The target is a DUF4351 domain-containing protein from Clostridium. Its binding site is largely helical, with a short connecting loop at its center.

Target sequence: MFIRPRYKREGNKEGKSELLITQLIKRFNGLSDYYIENIENLPEESIDLIVTNIFDLEKIEDIKKYL

The starting binder is an antibody Fv: VH: EVQLQESGPGLVKPGGSLSLSCAASGFTVSRAYMSWVRQTPERGLEWVAYITGSGLTQYAPSTVKGRFTVSRDNAKNTLYLQMNSLTSEDTAVYYCAARDFRSRSRFDYWGQGTLVTVSS VL: DIQMTQSPASLSASVGDRVTITCRASENIDKGLAWYQQKPGKSPKLLVYNADKLAEGVPSRFSGSGSGTDFSLTISSLQPEDFATYYCQHGPVGNTTFGSGTKLEIK

Folding the sequences together gives this model.
């Protein structure tokens, strides 16, 4: 039986949001409190969608269509 | 109750080094966005450096680049600022600050500040 | 770099007055602006975050407004404890800029 560790999945949203915020800070040389708050409070599916399309972001404002 | 306490005041000659510490209580430093901000009467509030919960660091680009290092010790729940090659323009009150942006645990706290004087 | 232009630099007012302090960003920062209060010898205290959200424990006479480039802080009825210096801040976690401050003095 192949079992995914449940404890990894229980922390997955917070881990994903922290990684996304880190990548955005590095890419755009900073990230305003407005975007950090919005990302920290997004559902996991929305975070996944931003991550999937991250190379289509030319400026931080492009993220708004996912918020 | 969140509290931040910077190390005591420092007097350093030009070219010297000083390490500041900021002891945190009431929250875990690896959970917060933490920063150093300094203030003078003439320049007001000036951001110096930050460290994220995940350990990403950034520095104010032209005034502190290469001379200052922010770090933290999670076991001691303490933030540090190592300052090297100090000049009189680094004389300021230095604050540590901590923020949490998550809606259920949001906070924004500052320490009481510590004076660093760089003088012959 | 984003420049924050704060005005006025100083303001005299009486207890009970309504005052408004403004801050302008050199480029669009959405609602990514905070307001701080600082009394002499004390550290800054957050009043407003994300342009218009009141921080925990801040009296309701304080309010913030704005989006984009133009922002204001309003105190609807000044109290004696409100005489202080006020700063706006655009706070990306890595590229933070403070306004030059507005000193609010008793008339």
């Amino acid at each position: 039986m192949f079992i995914r560790p449940r404890y990894k999945r229980e922390g997955n949203k917070e881990g994903k949001s922290e990684l996304l915020i880190t990548q955005l800070i590095k890419r755009f040389n900073g990230l305003s409190d407005y975007y950090i708050e919005n990302i920290e409070n997004l559902p996991e599916e929305s975070i996944d969608l931003i991550v999937t399309n991250i190379f289509d972001l030319e400026k931080i404002e492009d993220i708004k269509k996912y918020l | 109750e969140v509290q931040l306490q910077e190390s005591g005041p420092g007097l350093v000659k030009p070219g010297g080094s000083l390490s500041l510490s900021c002891a945190a209580s009431g929250f875990t430093v690896s959970r917060a966005y933490m920063s150093w901000v300094r203030q003078t009467p003439e320049r007001g509030l000036e951001w110096v450096a930050y460290i994220t919960g995940s350990g990403l660091t950034q520095y104010a680009p032209s005034t502190v680049k290469g001379r200052f290092t922010v770090s933290r010790d999670n076991a001691k729940n303490t933030l540090y600022l190592q300052m090297n090659s100090l000049t009189s323009e680094d004389t300021a009150v230095y604050y540590c600050a901590a923020r949490d942006f998550r809606s259920r645990s949001r906070f924004d706290y500052w320490g009481q500040g510590t004076l660093v004087t760089v003088s012959s | 770099d984003i420049q924050m232009t704060q005005s006025p630099a100083s303001l005299s007012a009486s207890v009970g007055d309504r005052v408004t302090i403004t801050c302008r960003a050199s480029e669009n920062i959405d609602k990514g602006l905070a307001w701080y209060q600082q009394k002499p010898g004390k550290s800054p205290k957050l009043l407003v975050y994300n342009a218009d959200k009141l921080a925990e424990g801040v009296p309701s006479r304080f309010s913030g407004s704005g989006s984009g480039t133009d922002f204001s802080l309003t105190i609807s009825s000044l109290q004696p404890e409100d005489f202080a210096t006020y700063y706006c801040q655009h706070g990306p976690v890595g590229n933070t800029t403070f306004g030059s401050g507005t000193k609010l003095e008793i008339k």

Numbering is sequential along each chain; binder residues are labeled heavy or light, and unlabeled residues belong to the target. All structures, and all judgments of whether binding rises, falls or holds, are computed rather than measured.

Initially, light G91, P92 and V93 of CDR-L3 follow the target from G30 to D33, making backbone hydrogen bonds to L31 and D33. Heavy Y33, L56 and F101 lie against the flanking helices, which expose I25 and I36. Salt bridges join heavy R99 to D33, heavy R106 to E37, and light D30 to K64. Each variant is built from and compared with the incumbent, the best design so far.

According to the prediction, the variant combining light K31W, N50Y and G91S binds far worse than the starting design. The original residues touch Y34 and hydrogen-bond to E37 and the D33 backbone, respectively. All the replacements are larger and may crowd the interface, but no reliable binding arrangement emerges to confirm this.

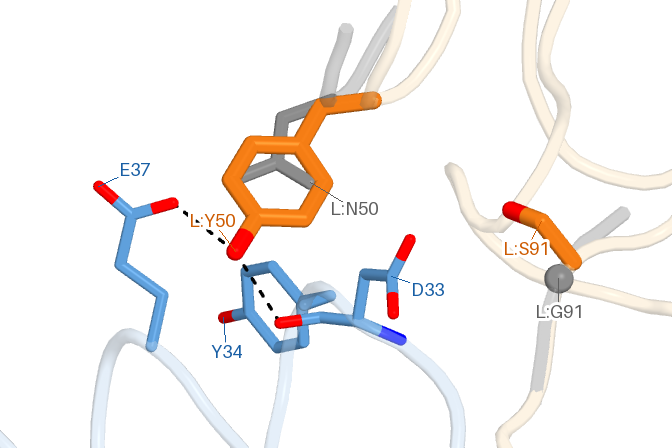
Light N50Y and G91S near D33, Y34 and E37, with old side chains gray, new ones orange and target residues blue. Dashes in these pictures mark polar contacts in a single prediction; the text goes by what most predictions agree on, which may be fewer bonds.

With heavy Q58F and light G91R and P92F, predicted binding rises sharply. Heavy Q58 only grazes I25, whereas the phenylalanine rests against I25, N29 and G30. Light R91 keeps the backbone bond to D33 and adds a salt bridge, while light F92 covers the same loop residues as the proline. Better burial and charge pairing plausibly outweigh a lost hydrogen bond between heavy Y33 and E40, although the contributions cannot be separated. This variant becomes the incumbent.

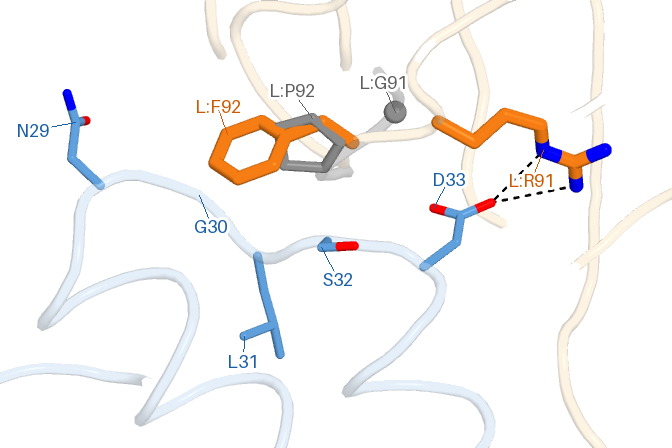
Light P92F and G91R along the target from N29 to D33.

Once heavy L56W is introduced, the modelled interaction weakens. The leucine touches I25 and K26; the tryptophan keeps K26 but exchanges I25 for T22, and heavy F58 loses G30. The bulky indole may fit this helical surface less well.

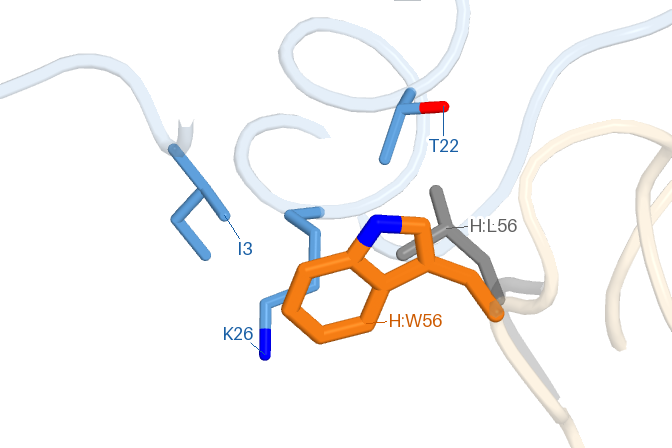
Heavy L56W near T22 and K26, with the old binder laid onto the new pose.

The variant with heavy L56V and R99Q and light D30L looks, computationally, like a much worse binder than the incumbent. Heavy V56 no longer reaches I25, and heavy Q99 offers D33 a hydrogen bond in place of a salt bridge. Light L30 still touches Y34, Y35 and K64, but without the hydrogen bond to Y35 or the salt bridge to K64. Lost charge pairing probably contributes.

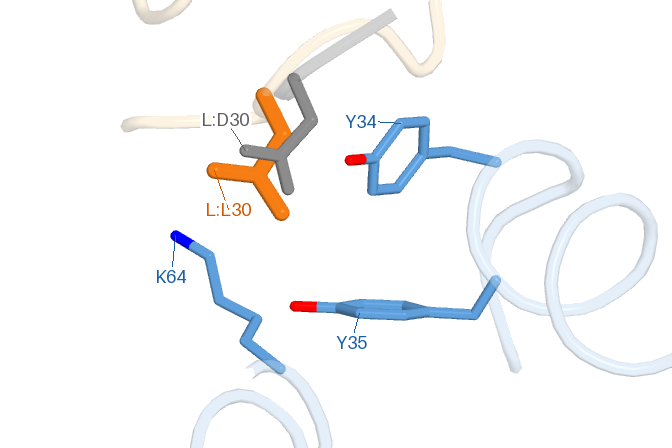
Light D30L beside Y34, Y35 and K64.

Following heavy L56R and R104N and light R91F, the complex is predicted to be far less stable. Heavy R104 has no persistent contact in the incumbent, but heavy L56 meets I25 and K26, and light R91 pairs with D33. Phenylalanine cannot supply that charge, although the variant's placement is too uncertain to establish a cause.

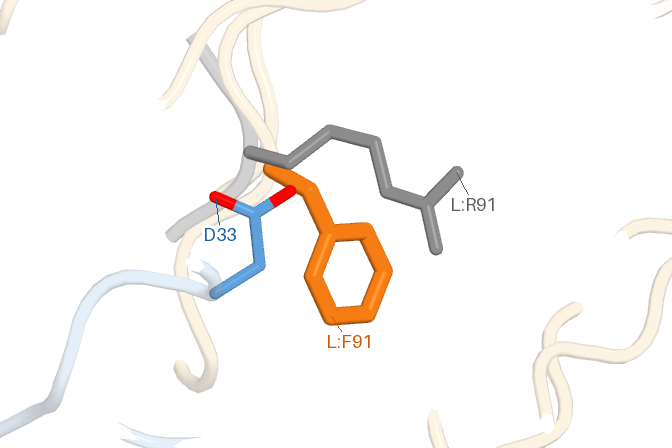
Light R91F beside D33.

The prediction has heavy Y33W with light D30L and V93D binding far worse than the incumbent. Beforehand, heavy Y33 skims I21 and I25, light D30 pairs with K64, and light V93 lies against I36. No dependable pose results, so it is only an inference that removing a salt bridge and placing a carboxylate beside I36 are costly.

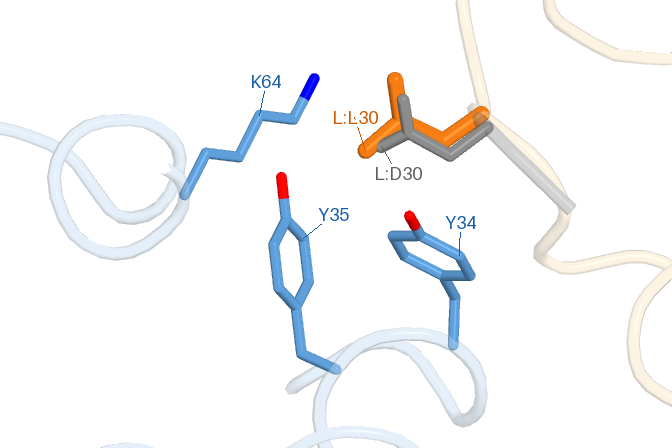
Light D30L near Y34, Y35 and K64, with the variant laid onto the earlier design's pose.

When heavy F101Y accompanies light R91N, F92L and V93I, computed binding drops steeply. Heavy Y101 adds a hydrogen bond to D33, light L92 retains the loop contacts, and light I93 reaches I25. Light N91 reduces its position's salt bridge with D33 to a hydrogen bond, though heavy R106 now pairs with that aspartate. Heavy F58 loses G30 and light D30 loses Y34, but these mixed changes do not readily explain so large a drop.

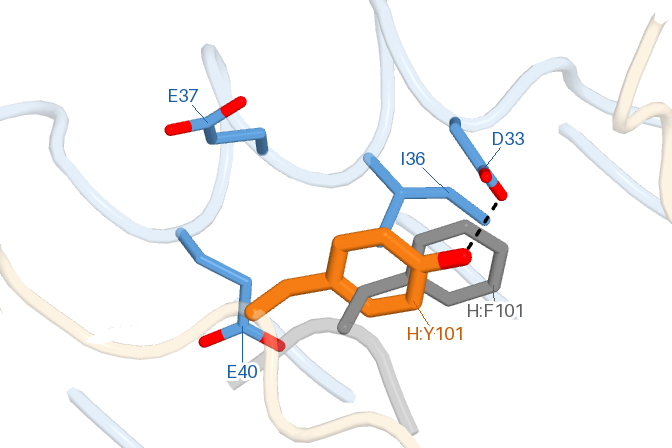
Heavy F101Y among D33, I36, E37 and E40.

Once heavy Y33W is introduced alone, the predicted interaction strengthens. Where the tyrosine scarcely reaches I21 and I25, the larger indole settles against both and against I36. Covering this hydrophobic patch apparently outweighs the loss of heavy F101 contacts with D33 and E37 and of the light D30 hydrogen bond to Y35. The substitution is carried forward, and its earlier failure probably reflects the accompanying light-chain changes.

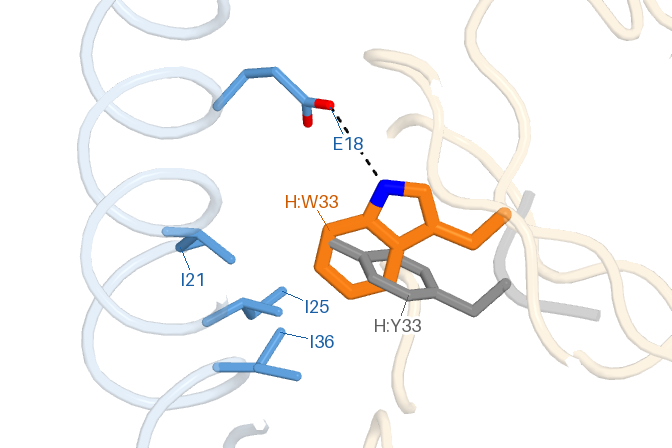
Heavy Y33W beside E18, I21, I25 and I36.

The variant bearing heavy W33Y and S105D and light R91K and F92D looks far weaker than the incumbent in the prediction. Heavy Y33 gives up I21 and I25, heavy D105 loses the serine's hydrogen bond to D33, and light K91, despite its charge, forms no salt bridge there. Light D92 hydrogen-bonds to the loop backbone but leaves G30. New polar contacts, including heavy R31 with E14, seem insufficient compensation.

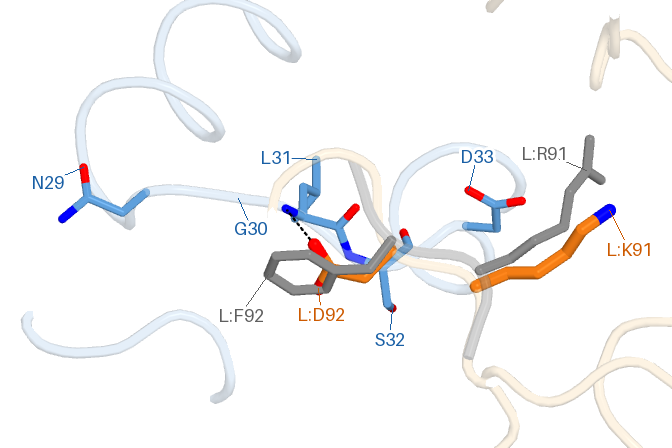
Light F92D and R91K along N29 to D33.

Following heavy S54A, R104S and S105G and light V93R, the modelled complex is much less stable. In the incumbent, heavy S54 brushes T22, heavy R104 pairs with E18 and E40, and heavy S105 bonds to D33. Light V93 sits against I25 and I36, where a long, charged arginine is probably ill suited. The variant cannot be placed confidently, leaving its contacts unknown.

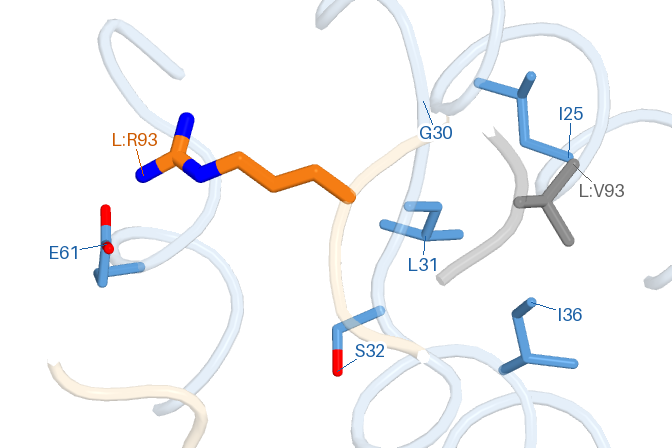
Light V93R near I25, L31 and I36, with the variant laid onto the earlier design's pose.

According to the prediction, heavy T52L, S103N and F107L with light D52N bind better than the incumbent. Only heavy L52 touches the target consistently, resting on I25, which the threonine hardly reaches; heavy L56 meanwhile relinquishes I25. The leucine's hydrophobic fit is a plausible explanation, but indirect effects of the others cannot be excluded. All four substitutions are retained.

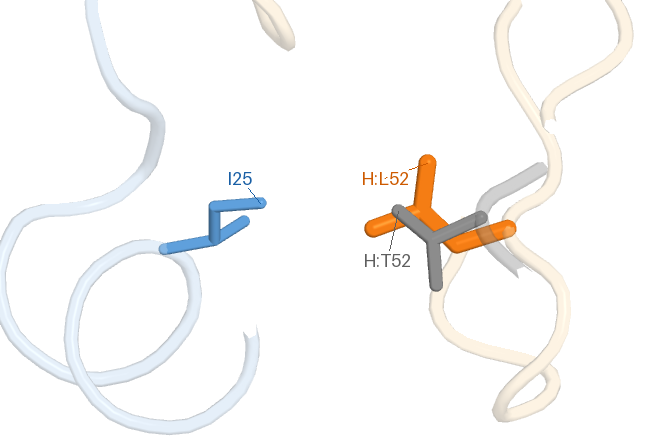
Heavy T52L beside I25.

With light F92I, predicted binding goes down. The isoleucine still contacts G30, L31 and S32, but heavy F58 loses N29, and polar gains elsewhere at E40 and Y35 do not rescue the variant. A flat ring may cover this loop better than a branched side chain.

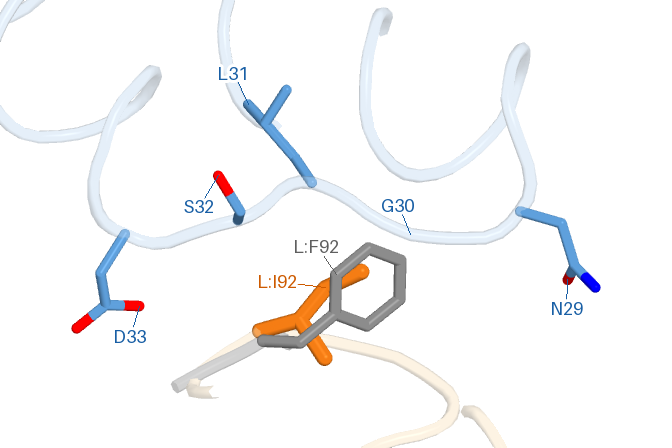
Light F92I along N29 to D33.

Once heavy W33Y, D100R and L107F and light F92D are introduced, the computed interaction weakens greatly. The binder shifts, and heavy Y33 trades I21 and I25 for a hydrogen bond to E40. Light D92 bonds to the L31 backbone but loses G30, while heavy positions 100 and 107 remain without lasting contacts. Polar bonds again appear a poor exchange for aromatic packing.

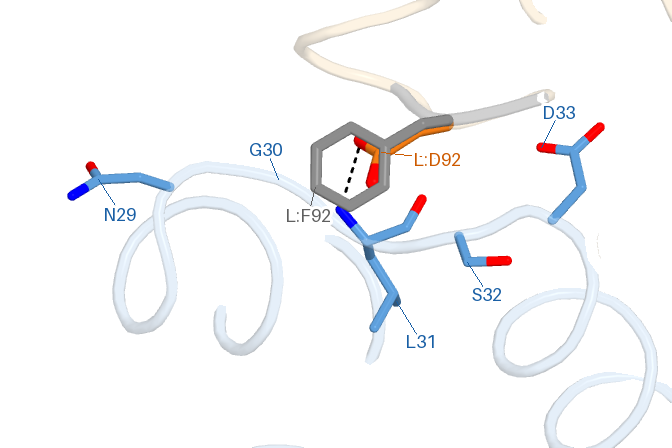
Light F92D beside G30, L31 and S32.

The variant with heavy R31E and R102K and light H90N looks neither better nor worse than the incumbent in the prediction. Heavy R31 had paired with E18, heavy R102 had touched Y7 near the like-charged R6, and light H90 had grazed S32; none of the replacements holds a contact. These interactions may be dispensable, or relief of repulsion may offset their loss. The incumbent stands.

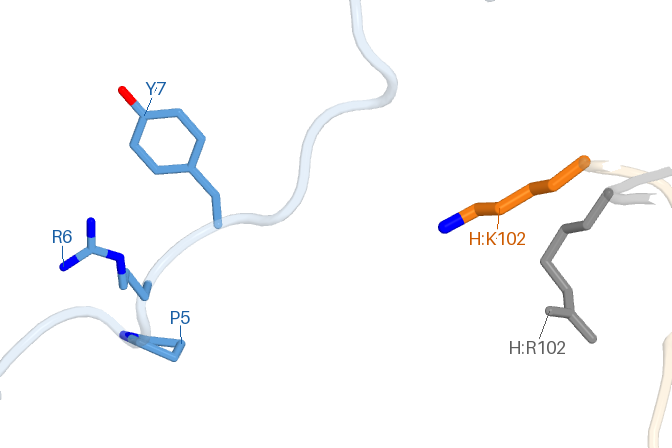
Heavy R102K near P5, R6 and Y7.

Following heavy R31Y and L56M and light H90S, the complex is expected to be less stable. Heavy M56 adds I25 to its position's contact with K26, but heavy Y31 forfeits the E18 salt bridge, light S90 makes no lasting contact, and light V93 loses I36. Since the preceding variant tolerates losing that bridge, altered hydrophobic packing may matter more.

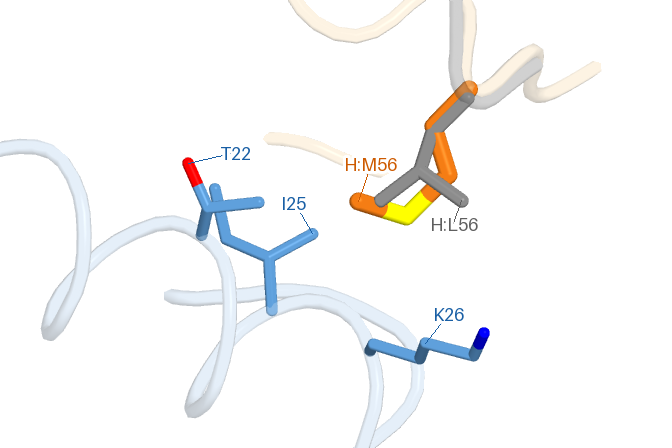
Heavy L56M beside T22, I25 and K26.

The prediction has heavy G26A, F58N and R102N with light V93N binding far worse than the incumbent. Heavy position 26 stays out of contact, heavy N58 loses I25 and N29, and heavy N102 loses Y7. Light N93 keeps the backbone bond to L31 but releases I25 and I36. The binder shifts and heavy L52 also leaves I25, suggesting that small amides cannot hold the hydrophobic patch.

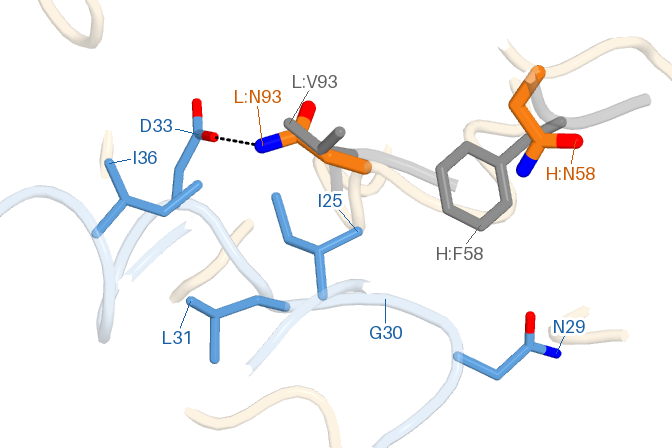
Light V93N and heavy F58N near I25, N29, L31 and I36.

With heavy S105H, predicted binding stays about level. The serine makes only glancing contacts, whereas the histidine hydrogen-bonds to D33 and E40 and lies against I36 and E37. The cost of stripping water from these polar groups may cancel the gain, and the substitution is not retained.

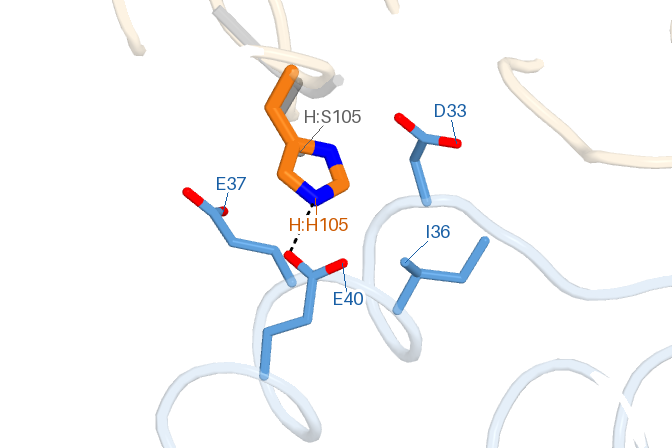
Heavy S105H among D33, I36, E37 and E40.

Once heavy L52Y, L56W and R102V and light K53R are introduced, the modelled interaction weakens markedly. In a shifted pose, heavy Y52 leaves I25 for E18, I21 and E40, and heavy W56 leaves K26 for E18, L19 and T22. Heavy V102 loses Y7, and light R53 lacks the lysine's salt bridge to E37. The larger CDR-H2 rings may push the binder into a poorer arrangement.

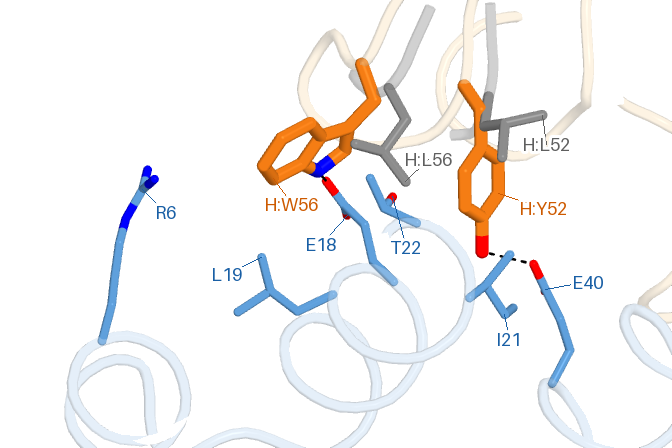
Heavy L56W and L52Y near E18, L19, I21, T22 and E40, with the old binder laid onto the new pose.

The best design overall carries heavy Y33W, T52L, Q58F, S103N and F107L and light D52N, G91R and P92F. It is predicted to bind far better than the start, with a confidently modelled interface.

Final sequence: VH: EVQLQESGPGLVKPGGSLSLSCAASGFTVSRAWMSWVRQTPERGLEWVAYILGSGLTFYAPSTVKGRFTVSRDNAKNTLYLQMNSLTSEDTAVYYCAARDFRNRSRLDYWGQGTLVTVSS VL: DIQMTQSPASLSASVGDRVTITCRASENIDKGLAWYQQKPGKSPKLLVYNANKLAEGVPSRFSGSGSGTDFSLTISSLQPEDFATYYCQHRFVGNTTFGSGTKLEIK

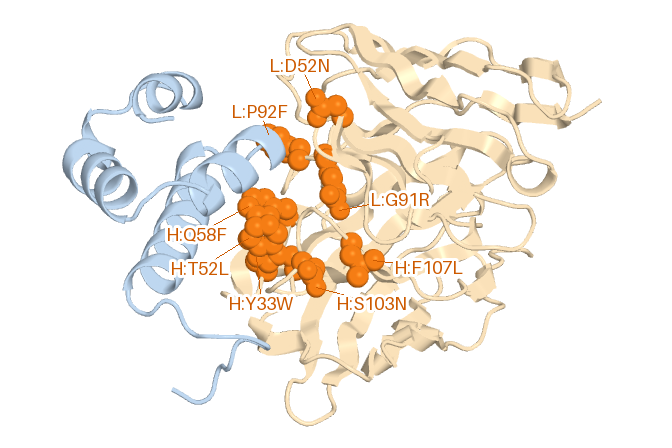
The whole final complex, with the target pale blue, the binder pale orange and side chains that differ from the start as orange spheres.

The predictions favor hydrophobic coverage of I21, I25 and I36, supplied by heavy W33, L52 and F58 and light V93; among these, only the tryptophan's benefit is isolated. Along the target loop, they favor an aromatic ring at light 92 and backbone hydrogen bonds from light 91 and 93. Complementary charges surround this core: light R91 and heavy R99 at D33, light K53 at E37, and light D30 at K64.

They disfavor tryptophan at heavy 56 and isoleucine at light 92. Combined substitutions also argue against polar or charged residues at heavy 58 and light 92 and 93, and against removing the salt bridges to D33 and K64. Additional hydrogen bonds alone bring no assured gain in predicted binding, particularly when they cost hydrophobic coverage.